Designing a nanobody against a HAD family hydrolase

The target was a HAD family hydrolase from Pseudonocardiaceae, possibly one domain of the full protein: MNSAVLLDVGGVLLMPNPAIMSRAIVGIFGRPAAVEFDRAHYLAVAATDAIGYFDRDVYRRTYARSLGVPAEYENDVVANMTRVFTGFDWTRVALGAVRGLRRLVATGVSVGIVSNSTGTVAGMLAGGGVCQVGDGPLCRVETIVDSGAVGVEKPDPEIFRIALDAMGVPATGTVYVGDTARIDVDGARRAGLRPLHFVPLNNCPDPAGDHEHVTSLDEVVELVVDG

The starting nanobody, numbered sequentially like the target and not by an antibody scheme, was: DVQLVESGGGLVQPGGSLRLSCAASGDIFSIYMMGWYRQAPGKQRELVATITSGGTTHYADSVKGRFTISRDNAKNTVYLQMNSLRPEDTAVYYCNARILMPFGPSEHYWGQGTLVTVSS

Predicted complex (target, then binder):
């Protein structure tokens, strides 16, 4: 079956750089592995999703607690995160992202990218070795739609229509994979897409939710092949 | 931090035209995505038009072909030219500036609004 897939970038293909985030804990707390920072990120995202909007303080405090930072140092670590992470340090390729993306493209489905960003996401993905539009050494995707380039952002359904038009595919039969319920799931649903909530920790904050969940890009591949 | 001042609203007959202006503070205007939103009584605020720092525009379907957004980076000003106005365009129009972040929410700044009334 020929299906199309649109992918989010943050939390799906790219992650915050653990080296940057580790500077917030130097001299206060041990040296967690990169996967511990990944885990902290997903817990923090779920916490902000649960309150219905992104709250920078909720994100940072949840992140610090998830790393195991003792309560007496939480304010210091949050202040350090404010100083060291400027929001532009998404340079870690998510574990399994390149392999999963190659598997997805190998199924023959059309793959596109939809991201809320600053107009630079195509360069970030290419620089990280993840994907490019058109011919080249990296995994090929059909389009990369960046809100900073097109002037509209998720959850507005129009950003998804821009991607669908660029790929020449209908909303019906197109899957969108994103890591937030309010931004990605609601936006995709309003655009007529099939939303898949990307929750590697299986920690959706809406456990009674009326949407599908995946914990990896491998699961996205299986869903696209079966459906 | 960022201050936005709208002007140009008023009363106009159906089929008429108005041009809204929004003056923004500071020379960081050139990096902002600018936009116009509107809110009619009893309704939610809705997007009318946006323009990126690079000049790419987007319009709500209800205004395509009638409204034009533009920006003058030298004057730190964004404009909304509204032609062929209809009674359903009656609303308070808000200027919006947003700083985009990679994979995070934009920070939005709003003006106080300017009233547009389209009525015989």
């Amino acid at each position: 079956m020929n299906s199309a897939v649109l992918l989010d970038v943050g939390g799906v293909l790219l992650m915050p750089n653990p080296a940057i985030m580790s500077r917030a804990i130097v001299g206060i707390f041990g040296r967690p592995a990169a996967v511990e920072f990944d885990r902290a990120h997903y817990l923090a995202v779920a916490a902000t999703d649960a309150i219905g909007y992104f709250d920078r303080d909720v994100y940072r405090r949840t992140y610090a607690r998830s790393l195991g930072v003792p309560a007496e140092y939480e304010n210091d670590v949050v202040a350090n995160m404010t100083r060291v992470f400027t929001g532009f340090d998404w340079t870690r390729v998510a574990l399994g992202a390149v392999r999963g993306l190659r598997r997805l493209v190998a199924t023959g489905v059309s793959v596109g990218i939809v991201s809320n960003s600053t107009g630079t996401v195509a360069g970030m993905l290419a620089g990280g070795g993840v994907c490019q539009v058109g011919d080249g050494p990296l995994c090929r995707v059909e389009t990369i739609v960046d809100s900073g380039a097109v002037g509209v952002e998720k959850p507005d359904p129009e950003i998804f229509r821009i991607a669908l038009d660029a790929m020449g595919v209908p909303a019906t039969g197109t899957v969108y994979v994103g890591d937030t319920a309010r931004i990605d799931v609601d936006g995709a649903r309003r655009a007529g897409l099939r939303p898949l909530h990307f929750v590697p920790l299986n920690n959706c904050p809406d456990p009674a939710g009326d949407h599908e969940h995946v914990t990896s890009l491998d699961e996205v591949v299986e869903l696209v092949v079966d459906g | 931090d960022v201050q936005l001042v709208e002007s140009g609203g008023g009363l106009v007959q159906p089929g008429g035209s108005l041009r809204l202006s929004c003056a923004a503070s500071g020379d960081i205007f050139s990096i902002y995505m600018m936009g116009w939103y509107r809110q009619a009584p009893g309704k939610q605020r809705e997007l009318v038009a946006t323009i990126t720092s690079g000049g790419t525009t987007h319009y709500a379907d209800s205004v395509k072909g009638r409204f034009t957004i533009s920006r003058d980076n030298a004057k730190n000003t964004v404009y909304l030219q509204m032609n062929s106005l209809r009674p359903e365009d009656t609303a308070v129009y808000y200027c919006n500036a947003r700083i985009l972040m990679p994979f995070g929410p934009s920070e939005h700044y709003w003006g106080q609004g300017t009233l547009v009334t389209v009525s015989s």

All structures and binding effects described here were computed, and none was measured.

The first step combined R98Y, L100Q and M101L in CDR3, and the variant was predicted to bind worse. R98 had formed a salt bridge with target E153, which the uncharged tyrosine merely packed against. Q100 shifted from the target's T118 to its N116 and S117, and L101 gave up target G87 for glancing contacts. Binder E107 also lost its salt bridge to target R56. New links from binder D61 to target R161 and binder H108 to target E153 apparently did not compensate, and the starting design remained the parent sequence.

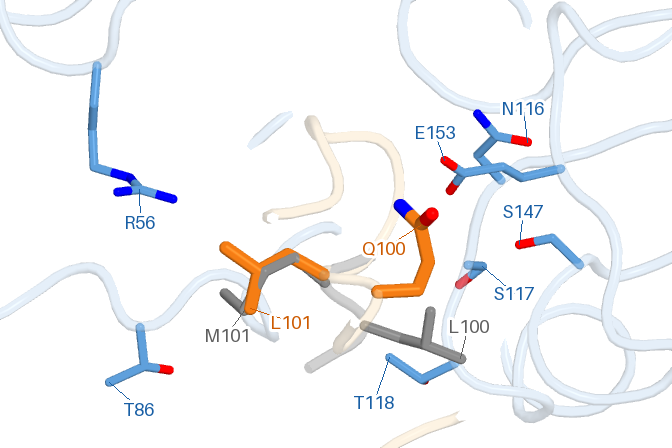
L100Q and M101L near target R56, N116, S117 and T118, with old side chains in gray, new ones in orange and target residues in blue. In every panel, a dashed line is a polar contact in that particular model; some don't hold up in repeat predictions, and the text doesn't count them.

Next came L100V with M101E, a pair that was expected to hurt. The original side chains had rested on target T118 and G87, but the variant could not be placed reliably, so its contacts were unknown. Shortening one nonpolar side chain and putting a charge on the other may have spoiled that packing.

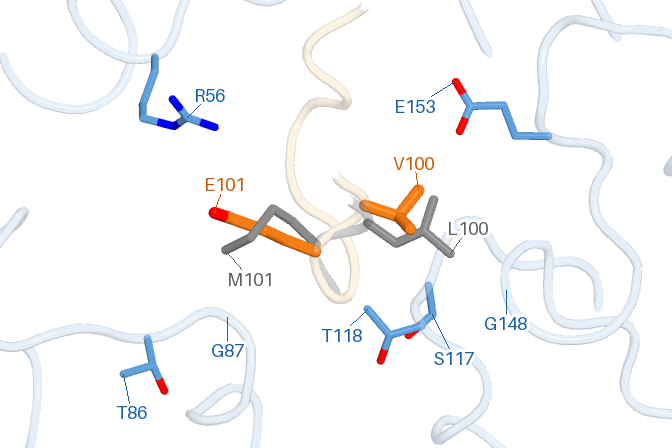
L100V and M101E beside target G87, S117 and T118.

With T52F and H58Q in CDR2 and G104N in CDR3, the nanobody was expected to be a far weaker binder. In the parent sequence, H58 lay against target V152 and E158, T52 grazed the target around G148, and G104 brushed its N116. No dependable pose emerged. Two small residues had grown near the target surface, so crowding was one possible cause.

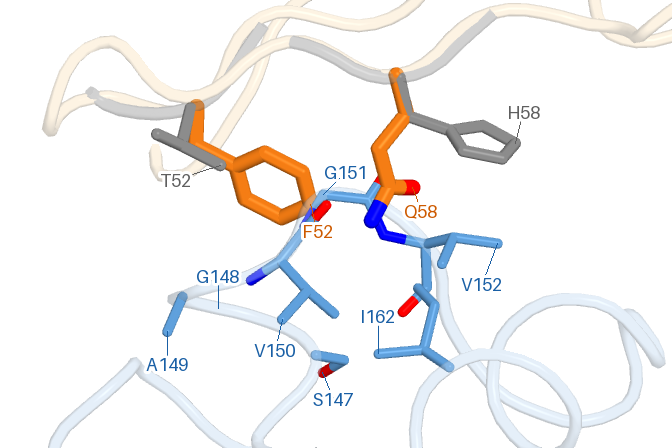
T52F and H58Q laid onto the earlier design's pose, near target G148, A149, G151 and V152.

M33R in CDR1, together with F103L, was predicted to bind far worse. M33 had covered target G148 and G151. F103 had filled a largely nonpolar pocket lined by target V9, G10, L14, W90, S117, V121 and M124, while its backbone hydrogen-bonded to that of target N116. The variant's position was uncertain, and the effect of a charge over the glycines could not be separated from that of a smaller residue in the pocket.

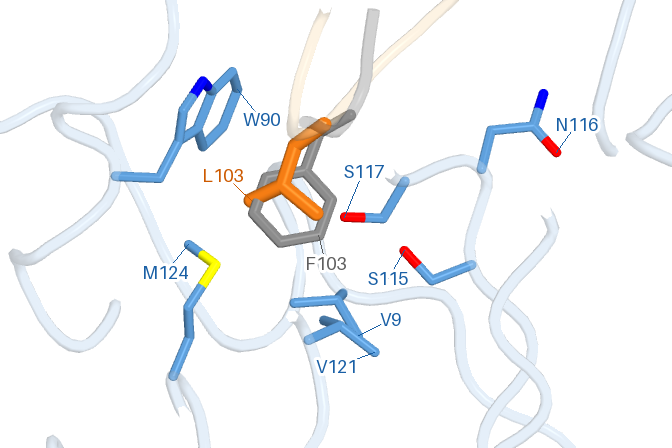
F103L among target V9, W90, N116, V121 and M124.

The fifth step, H58K, F103I and P105S, was expected to hurt badly. It removed the rings that had touched target V152 and E158, the pocket, and target F54, respectively, and left no trustworthy model of the complex. Isoleucine branches close to the backbone and serine is more flexible than proline, so either could have reshaped CDR3.

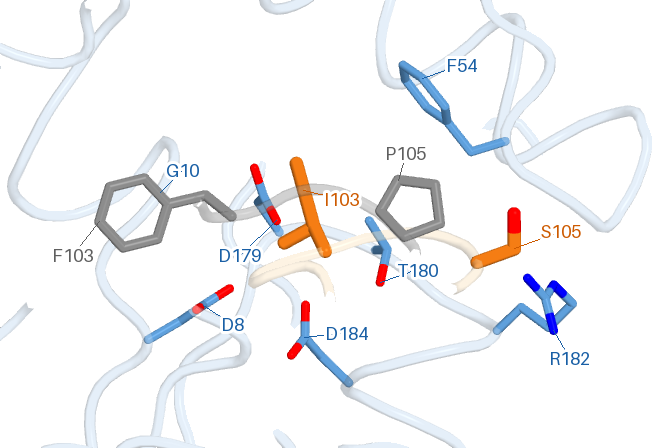
F103I and P105S laid onto the earlier design's pose, with target D8, G10, F54 and D179.

Pairing T52F with P102S gave what was expected to be a far weaker binder. P102 had nestled against target G87, F88 and T118, and where the serine would sit was unresolved. Phenylalanine at 52 had now featured in two large predicted losses, hinting at limited room beside target G148, although it was never tried alone.

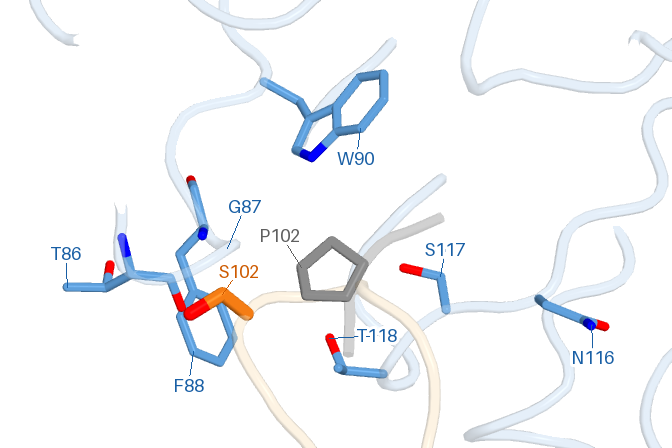
P102S laid onto the earlier design's pose, beside target G87, F88 and T118.

A variant carrying L100T, F103W and P105I was predicted to bind far worse. These replacements altered the residues facing target T118, the pocket and target F54, and no convincing pose was found. Tryptophan may have been too large for the pocket, though the other two changes could also have been responsible.

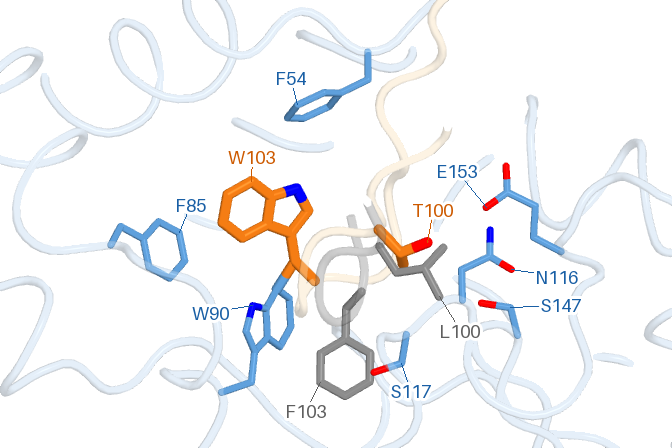
L100T and F103W with target F54, W90, N116 and S117.

M33F, T50I and F103Y were together expected to hurt severely. The model was too uncertain to show new contacts, but chemistry suggested two costs. Isoleucine lacks the hydroxyl with which T50, in CDR2, could hydrogen-bond to the backbone of target G151, and tyrosine would bring a polar group to a mostly greasy pocket.

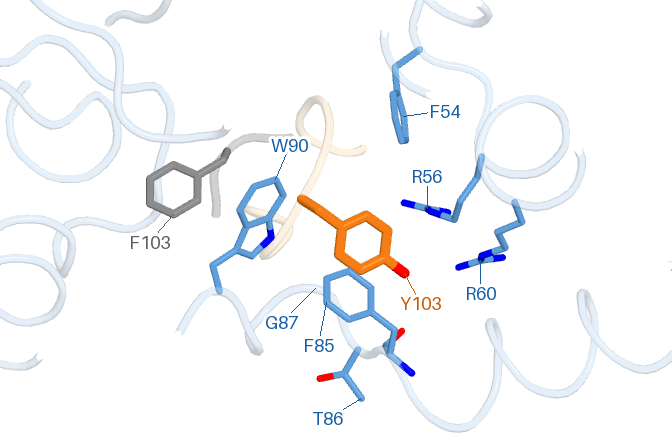
F103Y laid onto the earlier design's pose, near target F54, F85 and W90.

After T50R and M101S, the design was expected to be a much weaker binder, again without a settled pose. A long, charged arginine would struggle to reproduce the short hydrogen bond from T50 to target G151, and serine offered less surface than methionine to target G87.

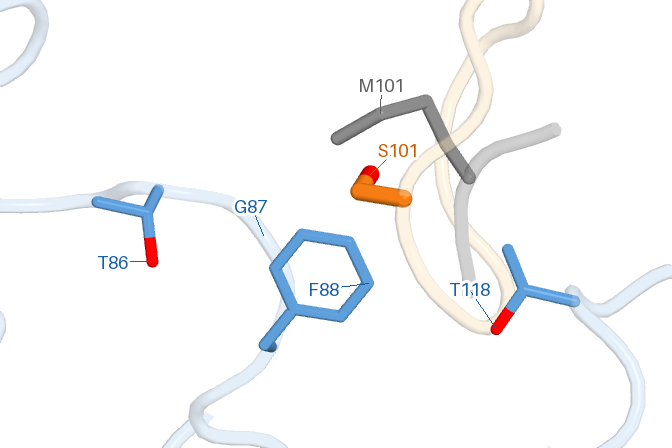
M101S beside target T86, G87, F88 and T118.

The tenth step, R98K with M101L, was predicted to bind about as well as the parent sequence. Lysine kept the positive charge but only grazed target E153, L101 made light contacts around target R56 and T118, and binder H58 slipped off target V152. The salt bridge at 98 thus seemed dispensable here, and M101L looked an unlikely sole cause of the first step's loss. The parent sequence was kept.

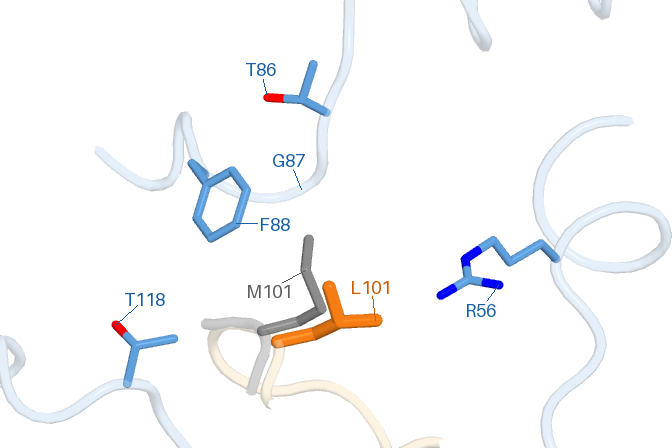
M101L near target R56, G87, F88 and T118.

Two glycine replacements, I99G and P102G, were expected to hurt greatly. I99 had made no lasting contact with the target, whereas P102 had touched target G87, F88 and T118. The variant had no reliable placement. Two new glycines may have left CDR3 too floppy, or I99 may have supported the loop from within.

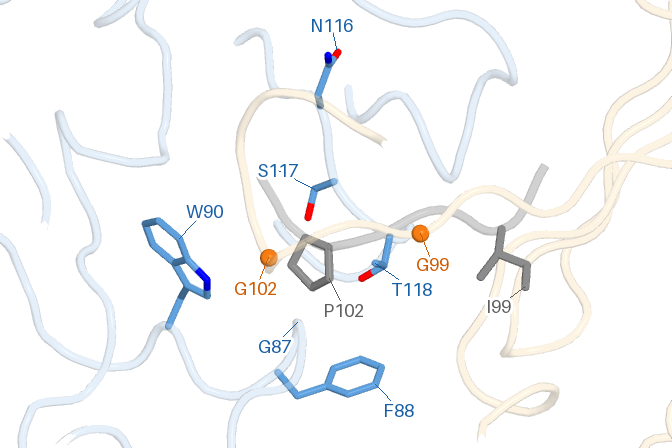
I99G and P102G with target G87, F88, W90 and T118.

The combination of L100M, P102Q and P105G was predicted to bind worse. It changed the residue lying on target T118 and removed both CDR3 prolines, including the one against target F54. With the pose in doubt, a loss of loop rigidity was only a plausible guess.

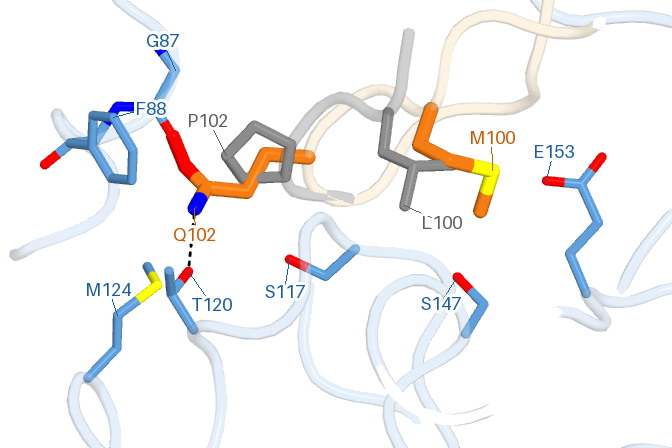
L100M and P102Q near target G87, F88, S117 and M124.

H58Y, M101F and F103L produced what was expected to be a far stronger binder, and it became the parent sequence. Y58 kept histidine's contacts with target V152 and E158. F101 left target G87 for R56, an arginine whose flat, charged end suits an aromatic partner. L103 still filled most of the pocket and kept the backbone bond to target N116, losing target V121 but adding a backbone hydrogen bond to target S117. The backbones of binder P102 and G104 also bonded to target W90 and N116, respectively, suggesting a better seated loop. No single replacement could be credited, but leucine evidently could fit at 103, which cast suspicion on M33R in the fourth step.

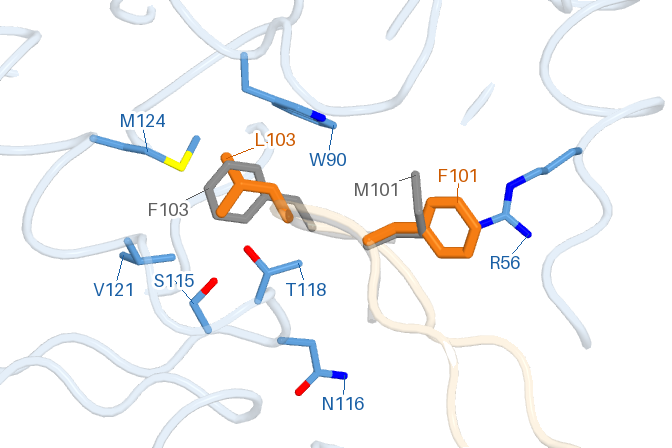
M101F and F103L with target R56, W90, N116 and M124.

On this new parent sequence, M33H and T52Y were predicted to make binding far worse. M33 had packed against target G148 and G151, and T52 had skimmed target G148 and A149. The variant could not be positioned with confidence. As in earlier steps, rings at these positions may have fitted poorly against a stretch with so little side chain to cushion them.

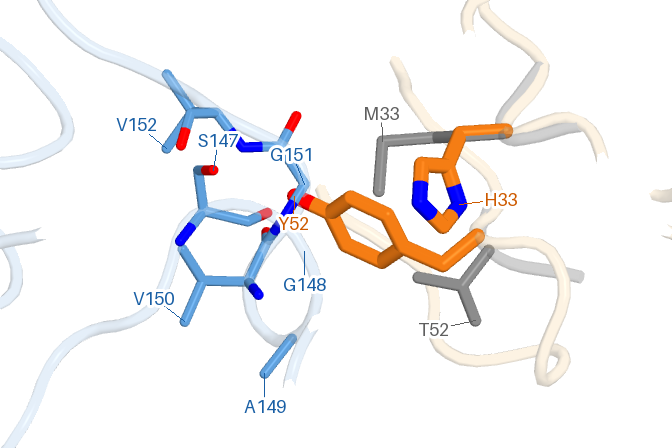
M33H and T52Y laid onto the earlier design's pose, along target G148, A149 and G151.

The fifteenth step, P102G with G104A, was expected to help, and both replacements were carried forward. G102 traded proline's packing and its bond to target W90 for a backbone hydrogen bond with target G87, while A104 exchanged its bond to target N116 for contact with target F54. Binder L103 lost its backbone bonds and M33 let go of target G148, but Y32 in CDR1 now reached target T118 and hydrogen-bonded to target S147. Glycine at 102 was therefore workable in this setting, perhaps because I99 remained and alanine restricted the loop at 104.

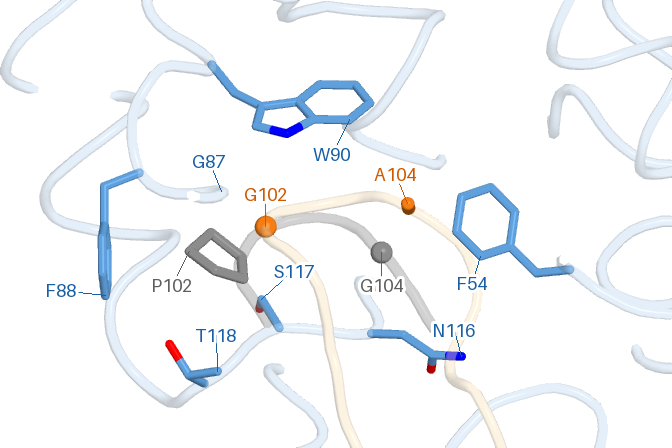
P102G and G104A among target F54, G87, W90 and N116.

Y32H with E107S was expected to be a weaker binder and was set aside. Y32 had packed on target T118, S147 and G148 and hydrogen-bonded to target S147 and E153, whereas the shorter histidine only brushed the surface. S107 lost glutamate's salt bridge to target R56 and most of its contact with target F54. Either loss could have accounted for the result.

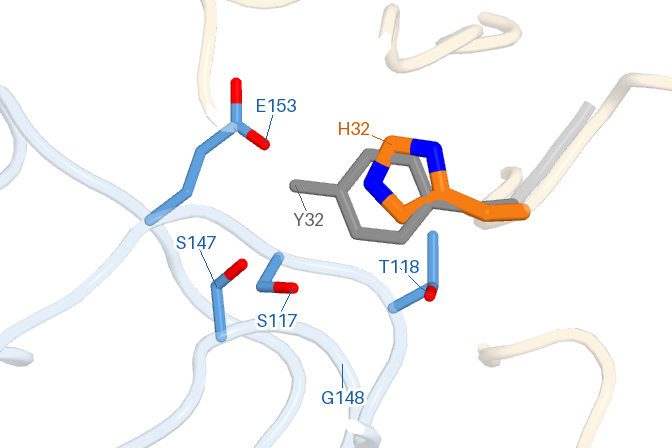
Y32H beside target S117, T118, S147 and E153.

F29D and A104L were predicted to bind better, and both were kept. Position 29, in CDR1, had no persistent target contact before or after. L104 extended alanine's contact with target F54 to include Y59 and W90, aromatic residues well suited to a larger nonpolar side chain. That packing was the likelier source of the gain, although it was not isolated, and it came despite binder E107 moving close to the like charge of target D55.

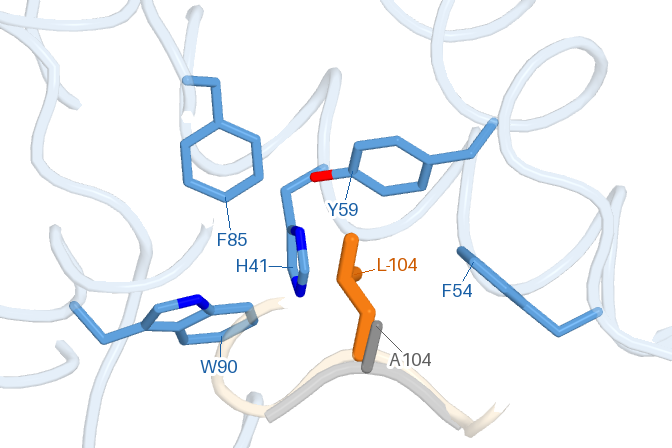
A104L with target F54, Y59 and W90.

The best design overall carried F29D, H58Y, M101F, P102G, F103L and G104L. It was predicted to bind far better than the start, with a confidently modelled interface, and its sequence was: DVQLVESGGGLVQPGGSLRLSCAASGDIDSIYMMGWYRQAPGKQRELVATITSGGTTYYADSVKGRFTISRDNAKNTVYLQMNSLRPEDTAVYYCNARILFGLLPSEHYWGQGTLVTVSS

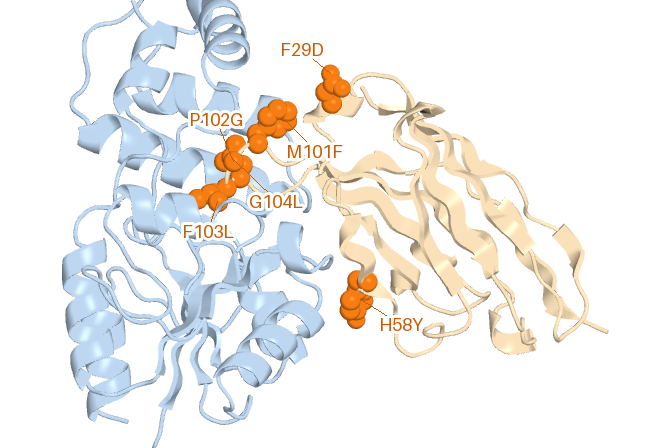
The whole final complex, with the target in pale blue, the binder in pale orange and side chains that differ from the start as orange spheres.

For this target, the predictions favored a CDR3 with a nonpolar tip. Binder L103 occupied the pocket of target V9, G10, L14, W90 and M124, L104 met target F54, Y59 and W90, and P105 lay on target F54 and I183. Leucine at 100 covered target S117 and T118, an aromatic ring at 101 faced target R56, and glycine served at 102. Around that tip, they favored matched polar partners: binder R98, S106 and H108 for target E153, and E107 for target R56. Along the target's S147 to V152 stretch and nearby E158, the best design used tyrosines at 32 and 58, methionine at 33, and small threonines at 50 and 52, with T50 bonded to the backbone of target G151.

The predictions argued against rings at 33 or 52, arginine at 33 or 50, isoleucine, tyrosine or tryptophan at 103, glycine at 99, and shorter side chains at 32 and 107. Each was tested only alongside other replacements, so these remained cautions, and as F103L and P102G showed, a replacement from a poorly ranked variant could still belong in a better one.